Designing an antibody against a bacterial peptidase M15A domain

This largely helical site mixes aromatic and aliphatic side chains with charges of both signs. An antibody must cover the greasy patches while leaving nearby charged groups either paired or exposed to water.

The target is a bacterial peptidase M15A C-terminal domain-containing protein: MILKEGVRTLGVSRELIIAFIIVNEVFRYFDYQFVVTSITDSKHSYKSLHYSGNAFDLRTRHIKDSKIIETIVNVIKERLGKDYDVVLEPDHIHIEYQPVF

The starting antibody Fv is: VH: QVQLLESGAELARPGASVKLSCKASGYTLTSSRNQWVRQRPGQGLEWIGAIDMDSGDARYSQKFKGKATLTADTSSSTASMQLSSLASEDSAVYYCARRDGLHTYWGQGTSVTVSS VL: DIQMTQSPSSLSASLGGKVTITCKANQDISNLIAWYQHKPGKGPRLLIYYKSYRQSGISSRFSGSGSGRDYSFSISNLEPEDAATYYCLQDDRDGNTFGGGTKLEIK

This is the structural model for those sequences.
């Protein structure tokens, strides 16, 4: 796991650490670097879970094949389960802890 | 196209060592993992181990710890496996493989024969 | 190391038929399983990875399923070129283990 320069880890929740471990295993399986690009960055809305440490973004631009990206998203969704939102964005994957109440 | 070029056939005596090589060419791979598999005559496939070409970190199946040693030269994109203390049961075809995303590229296989 | 018990060790089946091969791990492997085809004189060919995803270029006649310790691989609408030896592989970052193999003959 690589943190992009300027990414801060202060206030990261236990549930996000579990997600880092699981996502890292997925990226190792596909032999791509796992690069976290945002956790609590100011670019998100003030209500974003990134400010609480419950969400993160990861880089996809180093993965040229969109089928590989789509497969990685599907495997992450399966392994994280229903308490996490996994959203493919144009240049990153957004992962957020949102337990169903 | 990615090609994995393995070193040529080896004939060795019991107790000797051999070093097999596997070079990737023709395309820059995004994956850093190189793995090794063997097949003894009339037997199934056996996974030997894998090496991260960038870090040099190697993993081995328990059976091959102490038998196989994996090394990597990133500058030449070459993975190597040394087999030590050769015995007749080490006579086999040895394959290297590189995984690049959803593709697995296999070498042609290198025959190792350990004669008495 | 994880042990993979593959069965059966051999199969004979008719053209157009369907076969199923199983692998049982000695512990939960969390869908980290692949299925390979191997023909004499050729390198192994990856068919299925992560339990159920087909490799690019692999026919939908090949499928995989399972969970936990118990996994299955099937070939439907058998063709003559399906005659080969098939292997499951536990595919994990800490180590890998092949099953014993299943030799498929087409009669």
């Amino acid at each position: 796991m690589i943190l992009k320069e300027g990414v801060r880890t202060l206030g990261v929740s236990r549930e996000l650490i579990i997600a880092f471990i699981i996502v890292n295993e997925v990226f190792r399986y596909f032999d791509y670097q796992f690069v976290v690009t945002s956790i609590t960055d100011s670019k998100h809305s003030y209500k974003s879970l990134h400010y609480s440490g419950n969400a993160f973004d990861l880089r996809t631009r180093h993965i040229k094949d969109s089928k590989i990206i789509e497969t990685i998203v599907n495997v992450i969704k399966e392994r994280l389960g229903k308490d996490y939102d996994v959203v493919l964005e144009p240049d990153h994957i957004h992962i957020e802890y949102q337990p169903v109440f | 196209q990615v090609q994995l070029l393995e070193s040529g056939a080896e004939l060795a005596r019991p107790g000797a060592s051999v070093k097999l090589s596997c070079k990737a060419s023709g395309y820059t791979l995004t994956s850093s993992r190189n793995q090794w598999v063997r097949q003894r005559p009339g037997q199934g496939l056996e996974w030997i181990g894998a090496i991260d070409m960038d870090s040099g970190d190697a993993r081995y199946s328990q059976k091959f710890k102490g038998k196989a040693t994996l090394t990597a030269d990133t500058s030449s994109s070459t993975a190597s496996m040394q087999l030590s203390s050769l015995a007749s049961e080490d006579s086999a075809v040895y394959y290297c493989a590189r995984r690049d995303g959803l593709h697995t590229y296999w070498g042609q296989g290198t025959s190792v024969t350990v004669s008495s | 190391d994880i042990q993979m018990t593959q069965s059966p060790s051999s199969l004979s089946a008719s053209l157009g038929g369907k076969v199923t091969i199983t692998c049982k791990a000695n512990q939960d492997i969390s869908n980290l399983i692949a299925w390979y085809q191997h023909k004499p004189g050729k390198g192994p060919r990856l068919l299925i990875y992560y339990k159920s995803y087909r490799q690019s270029g692999i026919s939908s006649r090949f499928s995989g399923s399972g969970s936990g310790r118990d996994y299955s691989f099937s070939i439907s609408n058998l063709e003559p070129e399906d005659a080969a030896t098939y292997y499951c592989l536990q595919d994990d970052r800490d180590g890998n283990t092949f099953g014993g193999g299943t030799k498929l003959e087409i009669k």

Numbering runs sequentially along each chain. Every structure here is computed, and every gain, loss or lack of change is an estimate rather than a measurement. Each mutant is built from and compared with the reference, the best design so far, beginning with the starting Fv.

1. What does light L32→P/Y49→M/Y53→Q/D91→P do? Light L32 and D91 pack on target Y29, light Y53 rests on target V75, and framework light Y49 grazes target Y29, F30 and T71. Prediction: the mutant ranks far lower and is dropped, with no reliable pose to inspect. Prolines may distort the loops around target Y29, but any of the edits could be responsible.

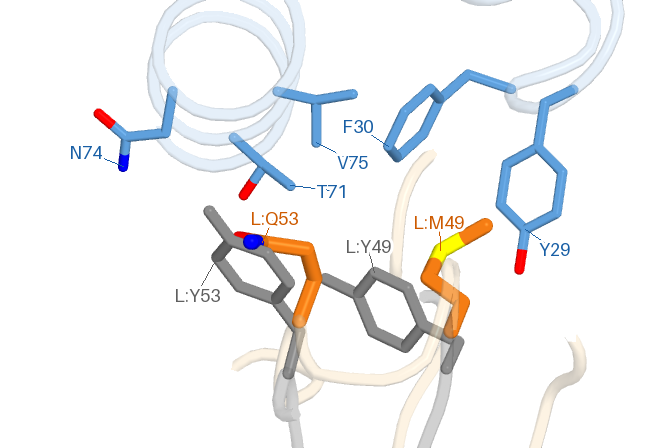
Light Y53→Q/Y49→M near target Y29, F30, T71 and V75, with old side chains gray, new ones orange and target residues blue. Only one of the repeated predictions is pictured each time, with dashes for its possible hydrogen bonds; the text follows the consensus of the predictions, so the two can differ.

2. How does heavy T30→R with light D91→S fare? Heavy T30 only brushes target Y32, while light D91 lies against target Y29. Prediction: binding is essentially unchanged, and the reference stays. Heavy R30 finds no lasting partner, and light S91 still packs on target Y29, suggesting that this contact needs no charge. Elsewhere, heavy R99 gains a hydrogen bond to the target Y29 backbone.

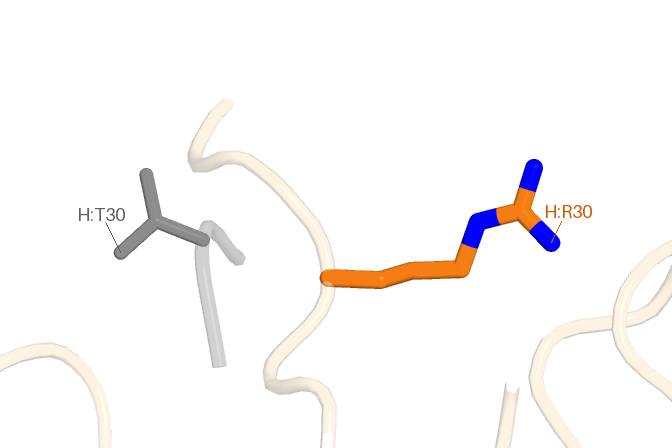
Heavy T30→R, with the old binder laid onto the new pose and no target residue close enough to draw.

3. What follows from heavy G101→Y with light S30→I/Y49→F/Y53→H? Heavy G101, in CDR-H3, skims target F30, Y32 and I68. Light S30 makes a backbone hydrogen bond with target R79, and the light tyrosines lie by target F30 and V75. Prediction: this is a much poorer predicted binder and is discarded. No convincing pose emerges, so crowding by larger side chains cannot be told apart from lost tyrosine packing.

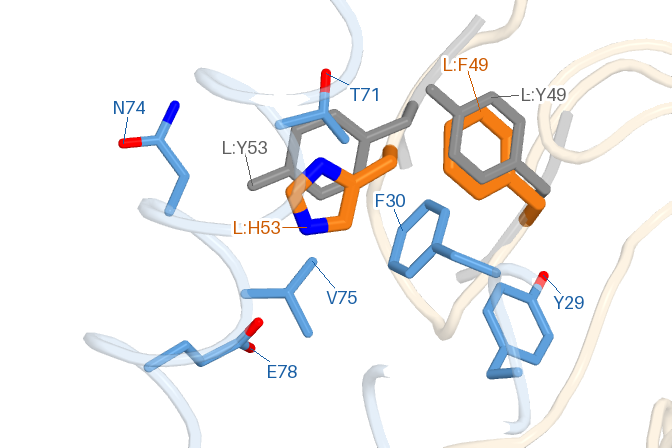
Light Y49→F/Y53→H near target Y29, F30, T71 and V75.

4. Does light N96→S matter? This CDR-L3 asparagine has no steady contact with the target. Prediction: the edit is predicted to be tolerated, without displacing the reference. Serine makes no lasting contact either, which probably explains the indifference. The heavy R99 bond to target Y29 appears here too, so it is not specific to one edit.

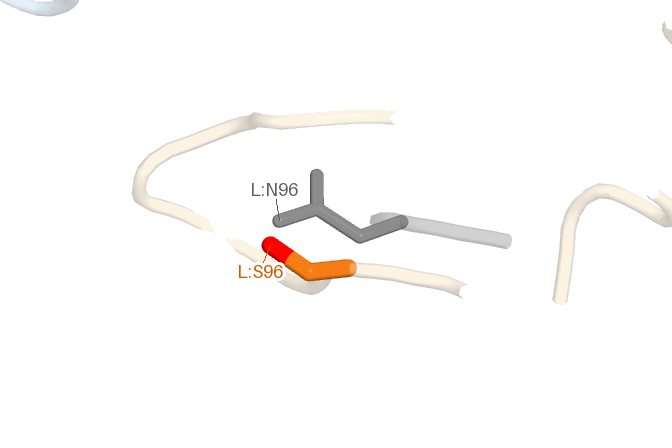
Light N96→S, with no target residue near enough to draw.

5. What is the effect of light Y50→F? This CDR-L2 tyrosine packs on target Y29, V75, E78 and R79, and hydrogen-bonds to E78 and, through a backbone bond, to Y29. Prediction: the mutant is predicted to bind more weakly and is set aside. Phenylalanine keeps most of the packing but loses target E78, and the light S30 bond to target R79 also disappears. The hydroxyl probably helps seat the ring at the charged edge of this patch.

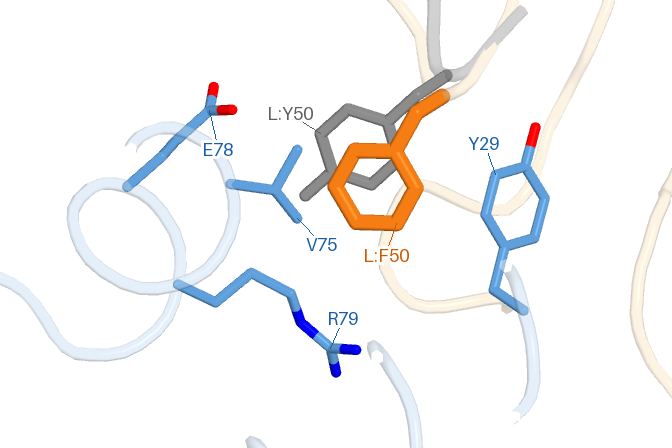
Light Y50→F among target Y29, V75, E78 and R79.

6. What happens with light Y50→L/R93→D? Light Y50 spans target Y29, V75, E78 and R79, while light R93 packs against target R28, a like charge. Prediction: predicted binding is reduced, and neither edit is kept. Light D93 forms a salt bridge with target R28. Light L50 packs on target Y29, F30 and V75 but loses the tyrosine's hydrogen bonds, a cost that plausibly outweighs the new charge pair.

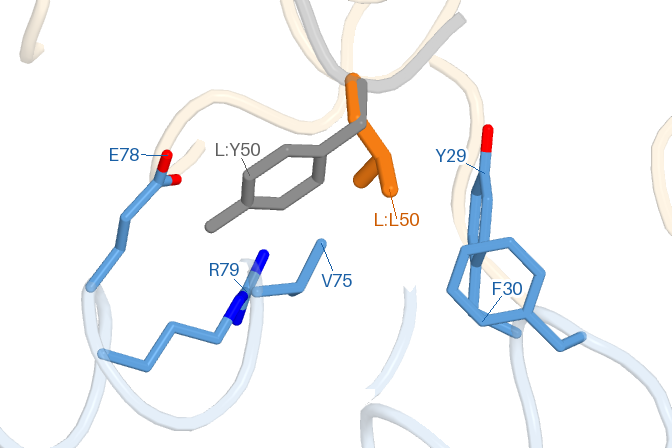
Light Y50→L among target Y29, F30, V75, E78 and R79.

7. How does heavy S31→D/D100→E/G101→V with light Y50→R compare? Heavy S31 hydrogen-bonds to target D31, heavy D100 has no steady partner, and heavy G101 is in faint contact near target F30. Light Y50 sits between target Y29 and E78. Prediction: the set is predicted to be severely damaging and is dropped. The pose is too uncertain to read, though an acid facing target D31 and an arginine beside target R79 could both be repelled.

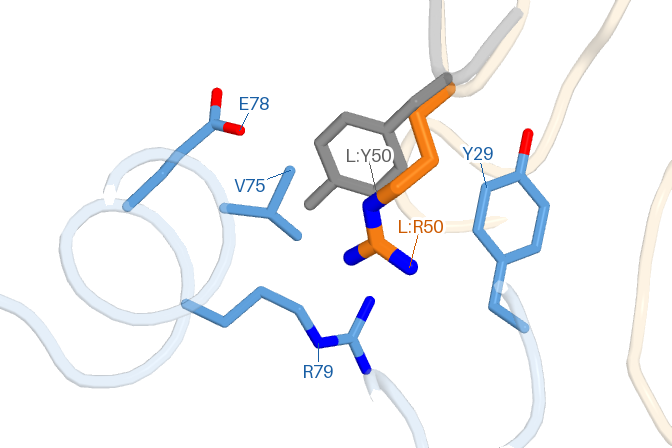
Light Y50→R, laid onto the earlier design's pose, near target Y29, V75, E78 and R79.

8. What does heavy R33→T change? This CDR-H1 arginine forms a salt bridge with target D31. Prediction: the mutant ranks about level with the reference, which stands. Threonine makes no steady contact, so the bridge seems dispensable here. Charge pairs often gain little over what water already offers each partner.

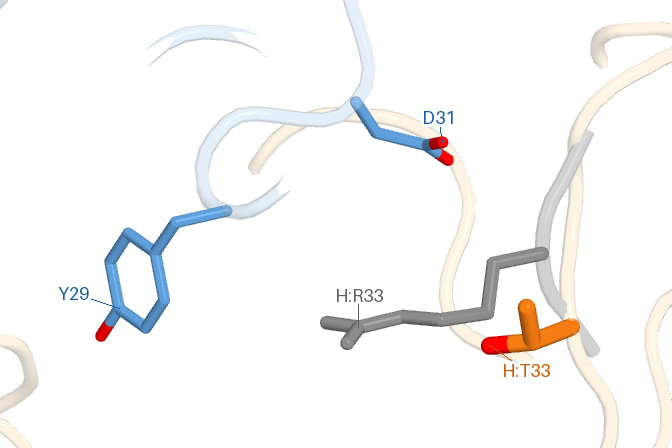
Heavy R33→T near target Y29 and D31.

9. What comes of heavy S31→I? The serine hydrogen-bonds to target D31. Prediction: predicted binding is about the same, so the edit is not adopted. Isoleucine merely grazes target D31 and Q33, suggesting that the lost bond contributes little.

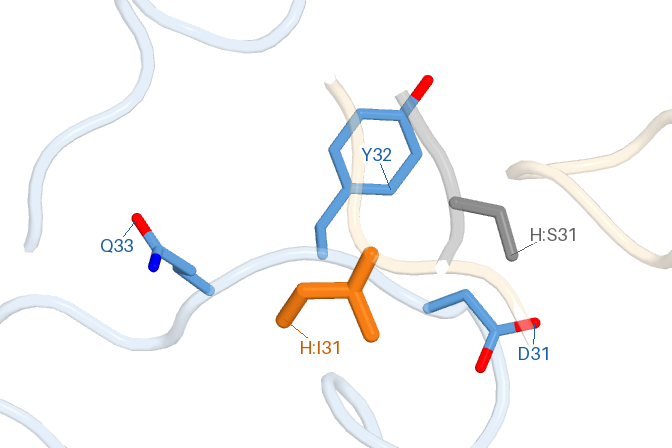
Heavy S31→I beside target D31, Y32 and Q33.

10. Where does light S30→L/Y49→F/Y50→R/R93→K rank? Light S30 bonds with target R79, light Y49 brushes target F30, light Y50 packs on target Y29 and V75, and light R93 meets target R28. Prediction: it ranks far below the reference and is discarded, yielding no dependable pose. Losing light Y50 is a likely contributor, as every mutant replacing it so far ranks lower.

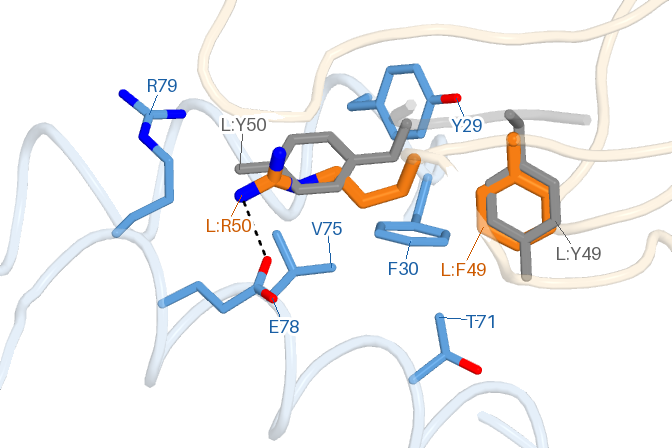
Light Y50→R/Y49→F near target Y29, F30, V75, E78 and R79.

11. What does light S30→D/Y53→N bring? The serine has its backbone bond with target R79, and the tyrosine covers target V75. Prediction: the mutant is predicted to bind much more weakly and is dropped. No trustworthy pose is found. A small polar amide would cover valine poorly, although the aspartate may share the blame.

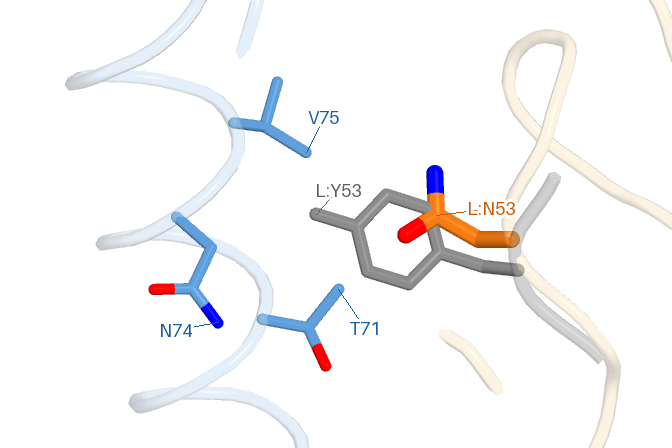
Light Y53→N near target T71, N74 and V75.

12. How does light S30→N/Y49→G/Y53→W/R93→M perform? In that order, the old residues bond with target R79, skim F30, and pack on V75 and R28. Prediction: predicted binding is greatly reduced, and the reference remains. Without a credible pose the cause is unclear. Glycine may leave a gap, and tryptophan may be too bulky.

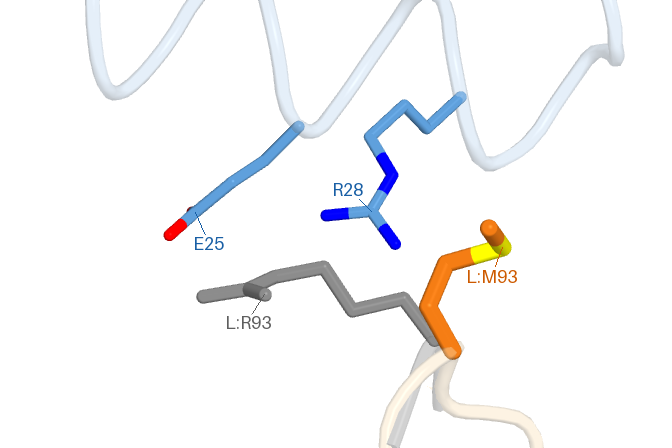
Light R93→M, laid onto the earlier design's pose, near target E25 and R28.

13. What is the effect of heavy G101→H? The glycine makes only glancing contact with target F30, Y32 and I68. Prediction: the mutant is predicted to bind more tightly and becomes the reference. Histidine packs on target D31 and Y32 and hydrogen-bonds to the D31 backbone. Its compact polar ring seems to fill spare room while pairing with the target loop. Tyrosine and valine appear here only alongside other edits, so their own effects remain unknown.

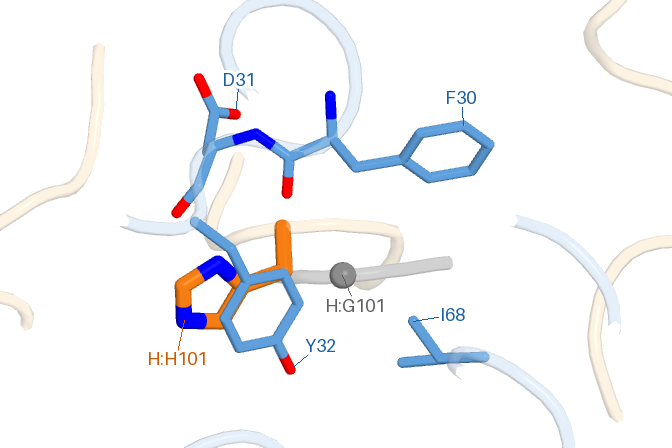
Heavy G101→H beside target F30, D31, Y32 and I68.

14. What follows from heavy L102→V/H103→T? In the reference, heavy L102 packs on target F30, and heavy H103 has no steady contact. Prediction: this is a better predicted binder, and both edits are carried forward. Valine still packs on target F30, and threonine has no lasting partner, so the contacts do not explain the gain. Beta-branched residues might steady CDR-H3.

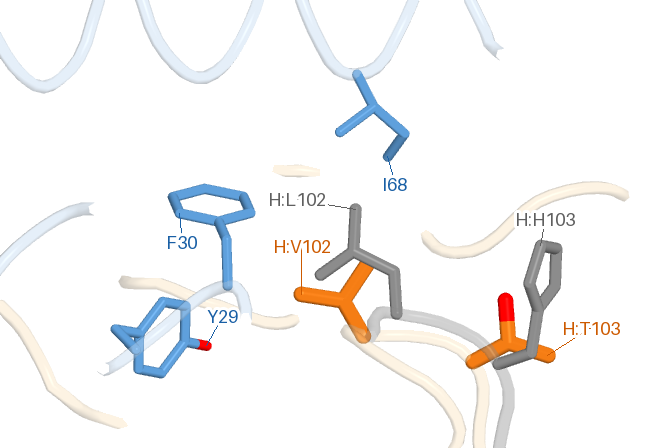
Heavy L102→V/H103→T near target Y29, F30 and I68.

15. How does heavy T104→V with light S30→T/L32→K/S52→K fare? Heavy T104 and light S52 lack steady contacts, light S30 has a backbone bond with target R79, and light L32 packs on target Y29. Prediction: the mutant ranks higher and becomes the reference. Light K32 keeps the packing and adds a salt bridge to target E25, while light T30 packs on target R79 in place of the bond. Light K52 just brushes target E78, heavy V104 makes no steady contact, and light Y50 loses hydrogen bonds to target E78 and R79. Lysine's hydrocarbon stem and charged tip plausibly suit target Y29 and E25 together, but no edit is tested alone.

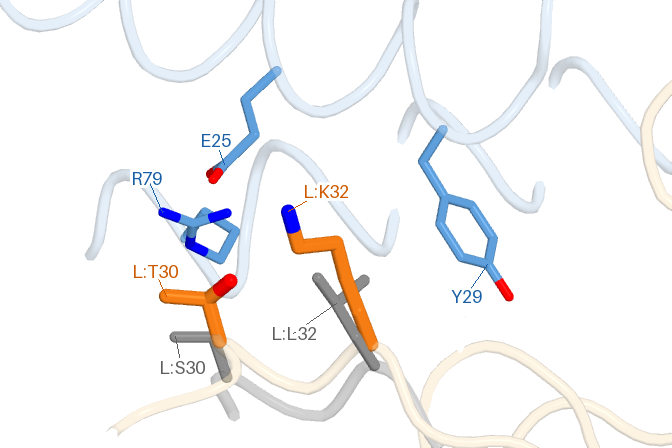
Light L32→K/S30→T near target E25, Y29 and R79.

The best design overall carries heavy G101→H/L102→V/H103→T/T104→V and light S30→T/L32→K/S52→K. It ranks far higher than the start, with a confidently modelled interface.

Its sequence is: VH: QVQLLESGAELARPGASVKLSCKASGYTLTSSRNQWVRQRPGQGLEWIGAIDMDSGDARYSQKFKGKATLTADTSSSTASMQLSSLASEDSAVYYCARRDHVTVYWGQGTSVTVSS VL: DIQMTQSPSSLSASLGGKVTITCKANQDITNKIAWYQHKPGKGPRLLIYYKKYRQSGISSRFSGSGSGRDYSFSISNLEPEDAATYYCLQDDRDGNTFGGGTKLEIK

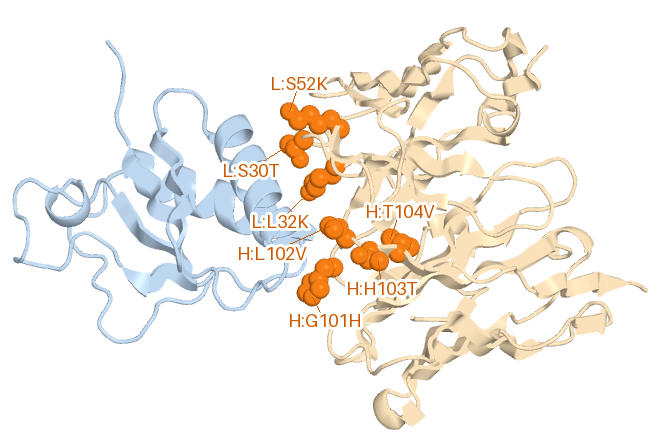
The final complex, with the target pale blue, the binder pale orange and side chains that differ from the start as orange spheres.

The predictions favor a binder that surrounds target Y29, F30 and V75 with rings and hydrocarbon. Light Y50 is best kept as tyrosine, even though its bond to target E78 is absent from the final model. Light Y49 and Y53 pack on target F30 and V75 respectively, and the case for keeping them rests on combined edits. CDR-H3 does well with histidine at heavy 101, bonding to the target F30 and D31 backbone, and a compact hydrophobe at heavy 102 against F30.

Around this core, the favored design pairs light K32 with target E25, light K51 with target E78 and light D94 with target R28, and packs light T30 on target R79. Heavy S31, heavy R33 and light N96 each tolerate the replacement tried. The predictions argue against stripping the light-chain tyrosines, and against counting on a new salt bridge to repay their loss.